Student: The target is the archaeal 50S ribosomal protein L24.

Its sequence is: MVTYPDLDNTSYFTNRLLENKAGEKKGKIIMWRNKGEEIFRMILTCPECGTVNEKKQEFAKKPYRPNCDNCGAKFVIAKLKKEKPKK

The starting nanobody is: EVKLVESGGGLVQPGGSLRLSCAASGGDSRILSDGWYRQTPGKQRDLVADISIFGRLKYGDSVKGRFTISRDNTKNTVYLQMNSLKPEDTAVYYCARRVGGDDDDLDNAYYYWGQGTQVTVSS

Tutor: All the structures and binding effects we discuss are predicted by computation, not measured.

Student: What does the nanobody mutation D102Y do in the first trial?

Tutor: Predicted binding is essentially unchanged. In the binder's CDR3 loop, D102 makes a backbone-to-backbone hydrogen bond with target L80. Tyrosine keeps that bond, which needs no particular side chain, and also rests against target K82. The added contact brings no clear benefit, so the starting sequence remains our working design.

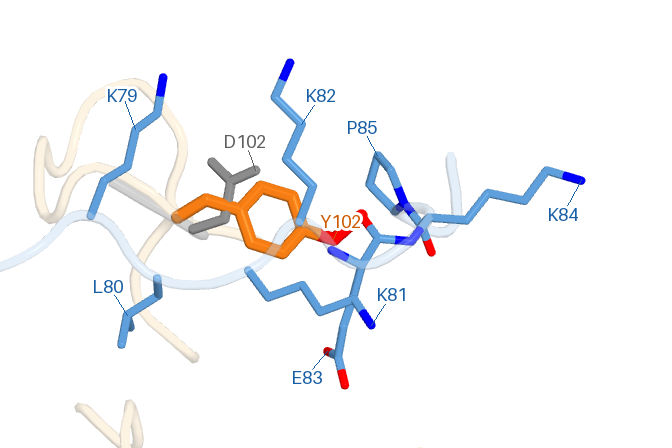
D102Y is shown near target L80 and K82, with the old side chain in gray, the new one in orange and target residues in blue. In every panel, a dashed line is a polar contact in that particular model; the text goes by what most predictions agree on, which may be fewer bonds.

Student: What about G100L and N108Q together, both in CDR3?

Tutor: The pair is expected to enhance affinity, and both mutations enter the working design. Glycine 100 has no stable contact with the target, whereas leucine lies against the ring of target F13. Binder position 108 makes no lasting contact before or after, and the backbone of binder D103 loses a hydrogen bond to target K62. Hydrophobic packing by leucine is a plausible source of the gain, but this trial cannot separate the mutations.

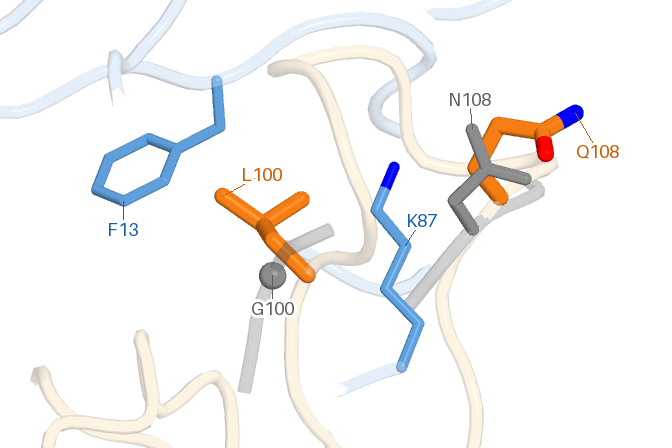
G100L and N108Q are shown with target F13 and K87.

Student: How does L106F fare in the same loop?

Tutor: It ranks far lower. Binder L106 nestles against target T10, S11, Y12 and F13, and its backbone hydrogen-bonds to that of S11. With phenylalanine, the nanobody cannot be placed reliably on the target. Both side chains are hydrophobic, so shape is the likely problem: a rigid ring may not fit where the backbones pair. Leucine stays.

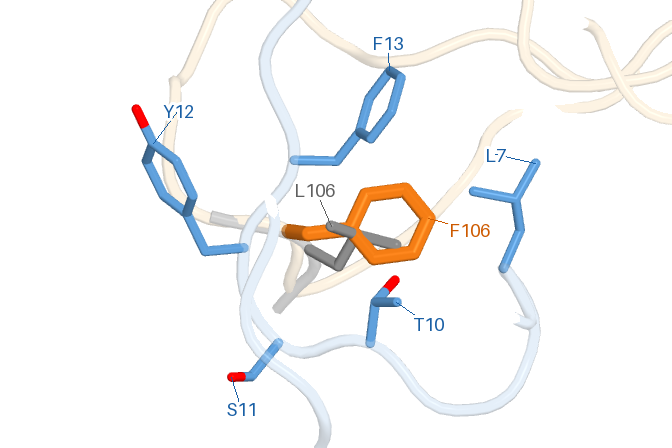
L106F is shown beside target L7 and T10 through F13.

Student: And D102Y again, now with L100 and Q108 in the binder?

Tutor: This time predicted binding is improved, and Y102 joins the working design. In this background D102 has no persistent contact, while tyrosine lies along target K82 and E83 and hydrogen-bonds to the E83 backbone. The earlier mutations may have shifted the loop so that a ring has more to offer here. The value of a mutation can depend on its neighbors.

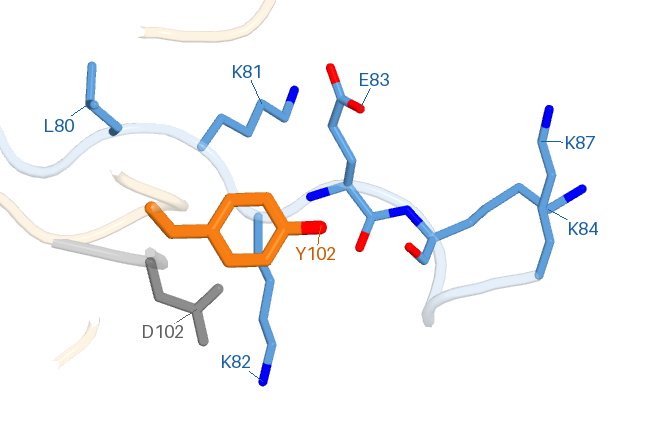
D102Y is shown with target residues including K81, K82 and E83.

Student: What happens with F54I in CDR2 plus D104I in CDR3?

Tutor: They are expected to hurt badly and are dropped. Binder F54 sits among target Y4, P5, L7, F13 and I30, a hydrophobic patch. Binder D104 hydrogen-bonds to target Y12 and T14, pairs with the F13 backbone and forms a salt bridge with R16. The variant has no trustworthy bound structure. Isoleucine supplies neither an aromatic face nor a charge, so either mutation could be responsible.

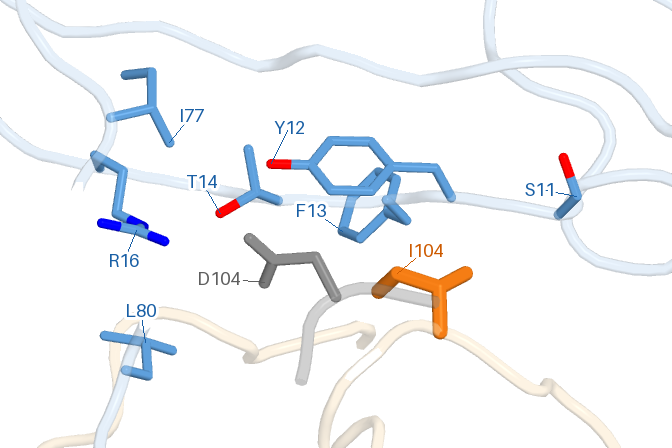
D104I is shown with target residues including Y12, F13, T14 and R16.

Student: What about D104G with its neighbor D105Y?

Tutor: That variant is a poorer predicted binder, so we keep neither. Glycine retains the backbone bond to target F13 but gives up the side-chain bonds to Y12, T14 and R16. At binder position 105, a salt bridge to target K62 gives way to tyrosine packing against Y12 and K62 and hydrogen-bonding to Y64. Binder D103 also loses its salt bridge to target K62, while binder Y102 gains contact with target L80. The polar losses seem to outweigh the additions.

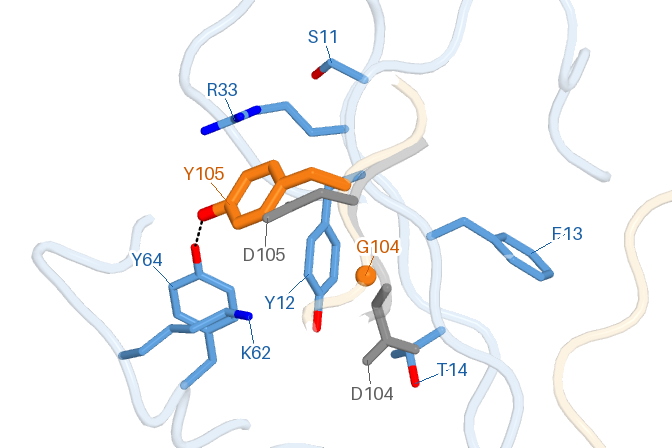
D104G and D105Y are shown with target Y12, F13, T14, K62 and Y64.

Student: And if those positions take D104V and D105Q?

Tutor: Predicted binding is greatly reduced, and the working design stays as it is. No dependable complex emerges, so we can reason only from the old contacts. Valine cannot reproduce the side-chain bonds to target Y12, T14 and R16, and neutral glutamine cannot form a salt bridge with target K62. Removing both charges may leave CDR3 poorly anchored.

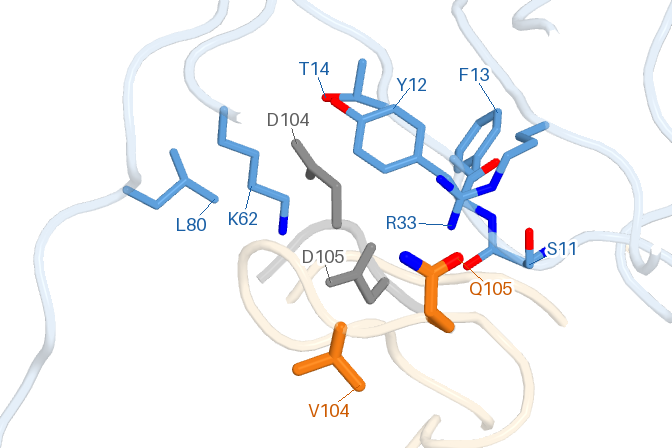
D104V and D105Q are laid onto the earlier design's pose, near target Y12, T14 and K62.

Student: What does D103Y do, just before them in CDR3?

Tutor: It ranks much lower and is set aside. Binder D103 forms a salt bridge with target K62, and with tyrosine there is no convincing binding arrangement. The mutation removes a charge and adds bulk at once, and this trial alone cannot tell us which matters.

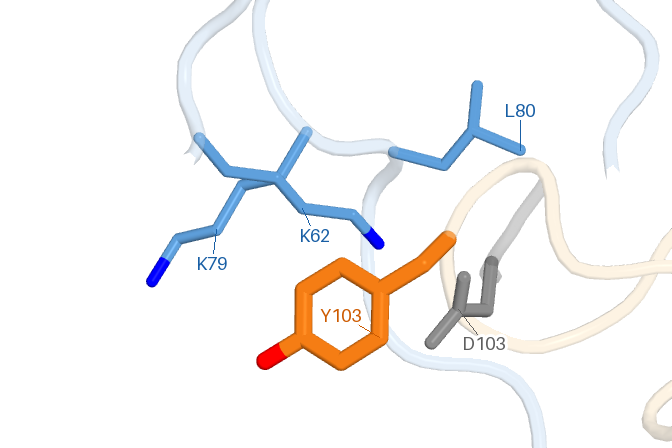
D103Y is shown near target K62, K79 and L80.

Student: How about D105S alone?

Tutor: It is expected to reduce affinity sharply, so aspartate stays. Binder D105 pairs with the positive charge of target K62, whereas the serine variant's position on the target is uncertain. A short, neutral side chain probably cannot hold that lysine, and it offers little packing surface in exchange.

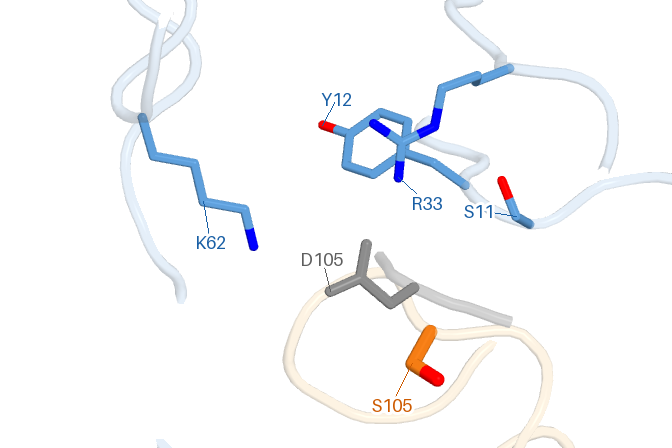
D105S is shown with target S11, Y12, R33 and K62.

Student: And D103S?

Tutor: It is expected to help, and S103 becomes part of the working design. The salt bridge from binder position 103 to target K62 disappears, and serine makes no regular contact in its place, so the contacts do not explain the gain. Perhaps it eases repulsion within a run of aspartates. Since this charge is dispensable, bulk becomes the likelier problem with D103Y.

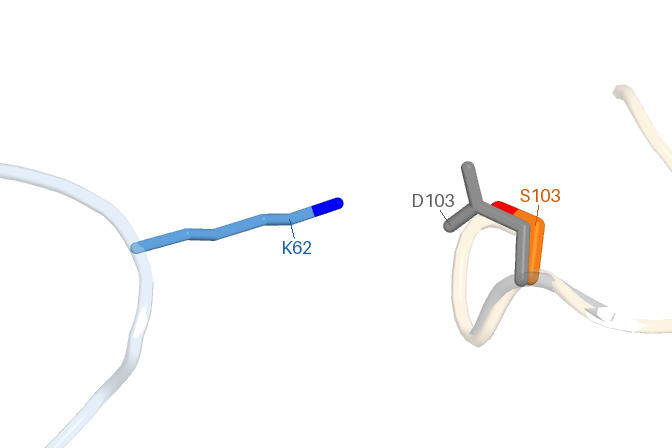
D103S is shown beside target K62.

Student: Back in CDR2, what does F54V do?

Tutor: Predicted binding is reduced, and phenylalanine is retained. Valine still touches target Y4, P5, F13 and I30 but no longer reaches L7. Nearby contacts rearrange: binder K58 takes over the salt bridge to target D6 from binder R56, which bonds to the target Y4 backbone, and binder L106 meets target L7. Even so, the smaller side chain probably fills the hydrophobic patch less well.

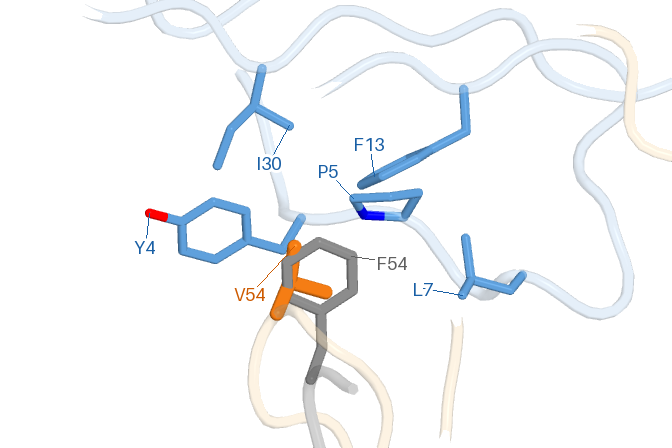
F54V is shown among target Y4, P5, L7, F13 and I30.

Student: What about F54Y?

Tutor: This also ranks lower and is not kept. Like valine, tyrosine contacts target Y4, P5, F13 and I30 but loses L7. An aromatic ring is apparently not enough. The added hydroxyl may be awkward to accommodate in these nonpolar surroundings, nudging the ring out of place.

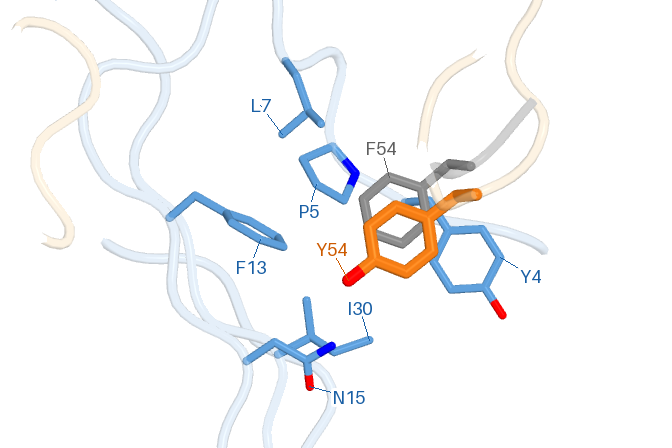
F54Y is shown with target Y4, P5, L7, F13, N15 and I30.

Student: How does D104Q in CDR3 compare?

Tutor: It is expected to hurt, so D104 remains in the binder. Glutamine keeps the backbone bond to target F13, hydrogen-bonds to T14, R16 and the A78 backbone, and touches Y12 and L80. Binder Y102 and S103 gain backbone hydrogen bonds too. However, the bond to target Y12 is gone, and the link to R16 is no longer a salt bridge. Extra neutral contacts seem a poor substitute for a well-placed charge.

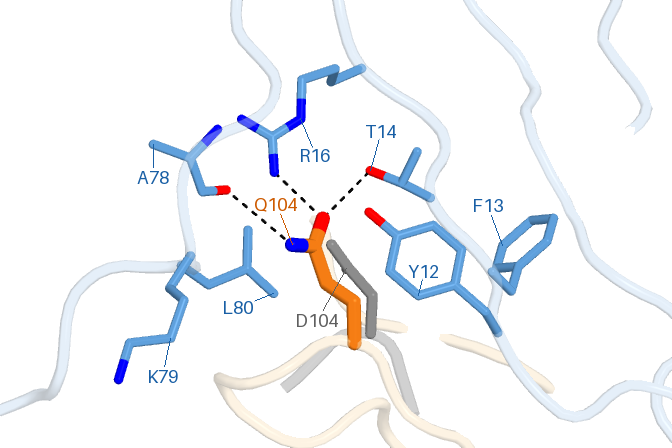
D104Q is shown with target Y12, T14, R16, A78 and L80.

Student: What comes of D105Y combined with Q108N?

Tutor: Predicted binding stays about level, and the working design does not change. Tyrosine gives up the salt bridge to target K62, but lies against Y12 and K62 and hydrogen-bonds to K62 and Y64. Binder position 108 has no stable contact with either side chain. Tyrosine may make up for the missing charge by holding the same lysine in another way, though it is not tested alone.

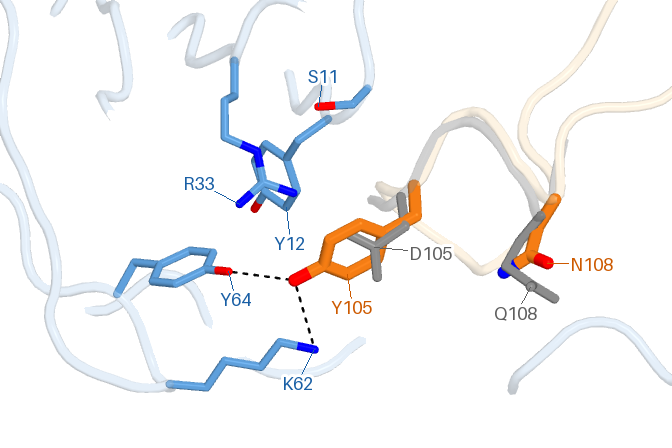
D105Y and Q108N are shown with target residues including Y12, K62 and Y64.

Student: And K58H in CDR2?

Tutor: It ranks about the same, so lysine is left in place. Binder K58 forms a salt bridge with target D8, which histidine only grazes. That bridge appears to contribute little, as is common when water competes for charged groups.

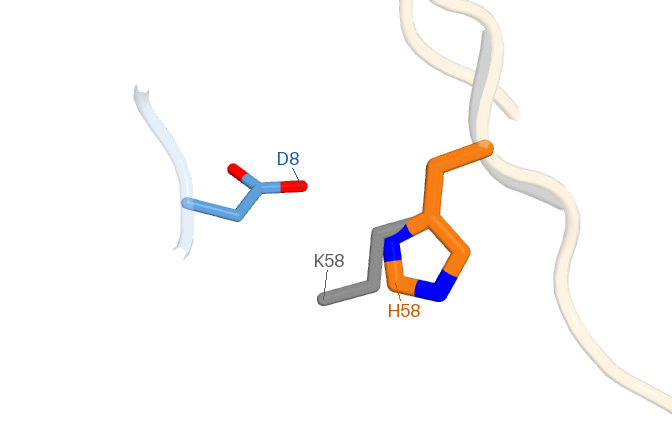
K58H is shown next to target D8.

Student: What is the effect of D105G in CDR3?

Tutor: The variant is a far poorer predicted binder and is discarded. Glycine has no side chain to replace the salt bridge with target K62, and no reliable complex is predicted. Extra loop flexibility could contribute, but the similar result with serine suggests that this position needs a side chain able to engage the lysine.

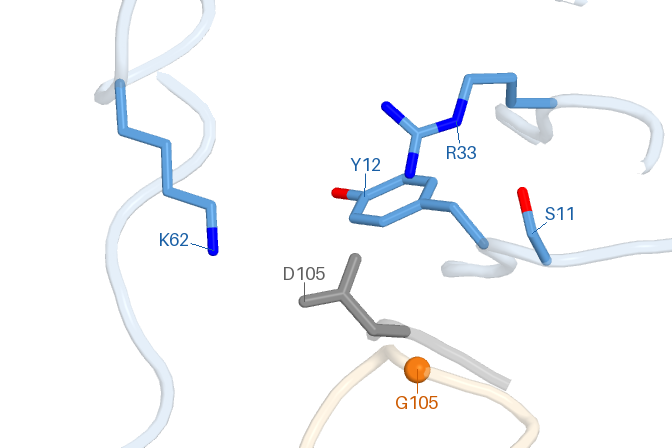
D105G is shown near target S11, Y12, R33 and K62.

Student: What about D104E?

Tutor: It is expected to reduce affinity and is not carried forward. Glutamate preserves the salt bridge to target R16 and the backbone bond to F13, but loses the hydrogen bonds to Y12 and T14. Binder D105 also loses its bridge to target K62. Charge alone seems insufficient: the shorter aspartate probably places its carboxylate where it can serve all its partners together.

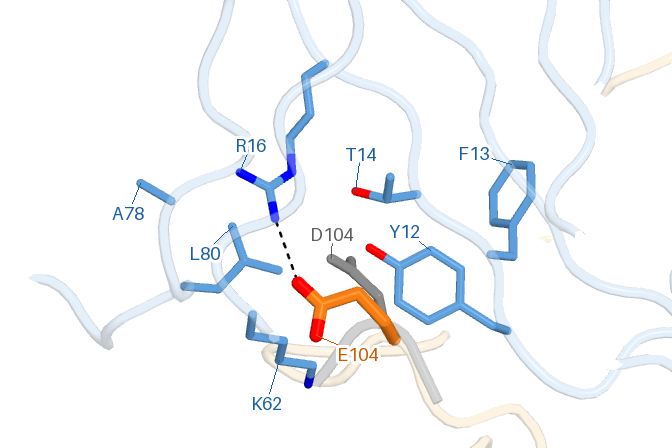
D104E is shown with target Y12, F13, T14, R16 and K62.

Student: How does R30T in CDR1 do?

Tutor: Predicted binding is strongly reduced, so arginine stays. Binder R30 leans on target L80, although it lies near the like charge of target R16. Threonine removes that repulsion and touches target F13 instead, while binder D104 gains contact with target L80 and loses its hydrogen bond to target Y12. The long arginine may support the arrangement around D104, though these changes only partly explain so large a drop.

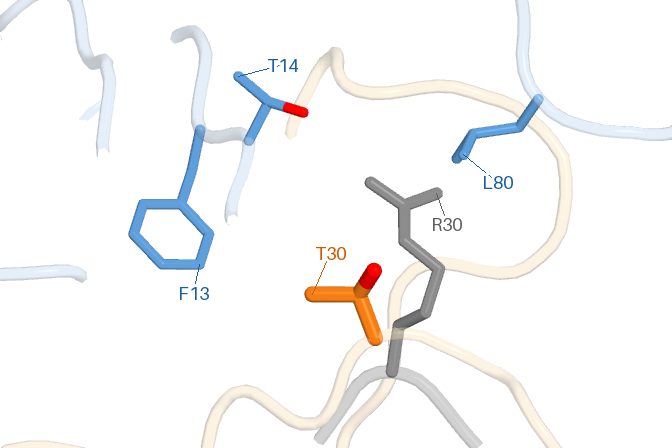
R30T is shown with target F13, T14 and L80.

Student: And F54Y together with D105R?

Tutor: The combination ranks far lower and is not adopted. It yields no credible bound arrangement to inspect. F54Y is already unfavorable alone in the hydrophobic patch, and D105R puts a positive charge where aspartate pairs with target K62. Repulsion plausibly adds to the damage.

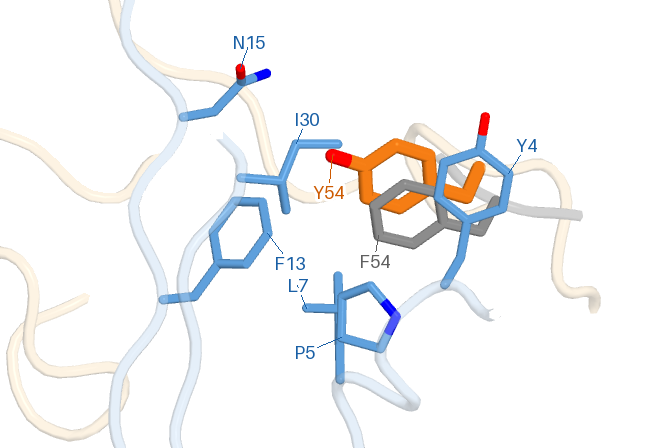
F54Y is shown amid target Y4, P5, L7, F13, N15 and I30.

Student: Which design is best overall?

Tutor: It is the working design carrying G100L, D102Y, D103S and N108Q. It is a far better predicted binder than the start, and its modelled interface is moderately confident.

Its sequence is: EVKLVESGGGLVQPGGSLRLSCAASGGDSRILSDGWYRQTPGKQRDLVADISIFGRLKYGDSVKGRFTISRDNTKNTVYLQMNSLKPEDTAVYYCARRVLGYSDDLDQAYYYWGQGTQVTVSS

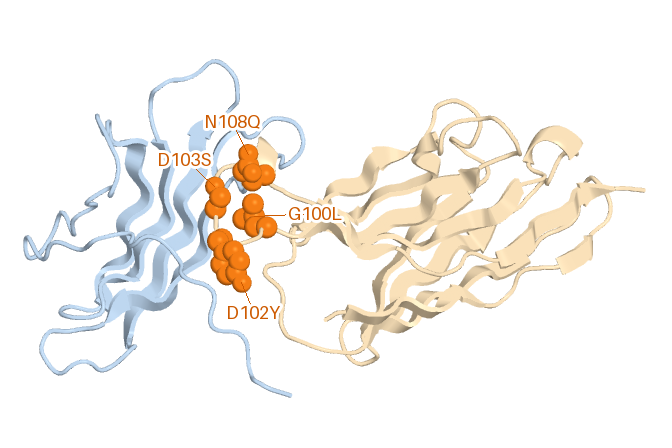
The whole final complex is shown with the target in pale blue, the binder in pale orange and the side chains that differ from the start as orange spheres.

Student: So what does this target want from a binder?

Tutor: The predictions favor a CDR3 that pairs with the target strand from S11 to T14 through binder positions 104 and 106. Position 104 prefers aspartate, whose length and charge suit target Y12, T14 and R16, and position 106 prefers leucine to a bulkier ring. They also favor hydrophobic cover around target F13 from binder L32, I53, F54 and L100, with phenylalanine at 54 ahead of both valine and tyrosine.

Around that core, they favor binder R30 against target L80 and, in the final loop context, binder Y102 against target K81 and K82. Binder position 105 should engage target K62, with aspartate or possibly tyrosine, while 103 does best as a small, neutral serine. Binder position 58 tolerates histidine.

The changes to avoid in the binder, according to the predictions, are replacing D104 or F54, putting tyrosine at 103 or phenylalanine at 106, shortening R30 to threonine, and giving position 105 a tiny side chain or, probably, a positive one.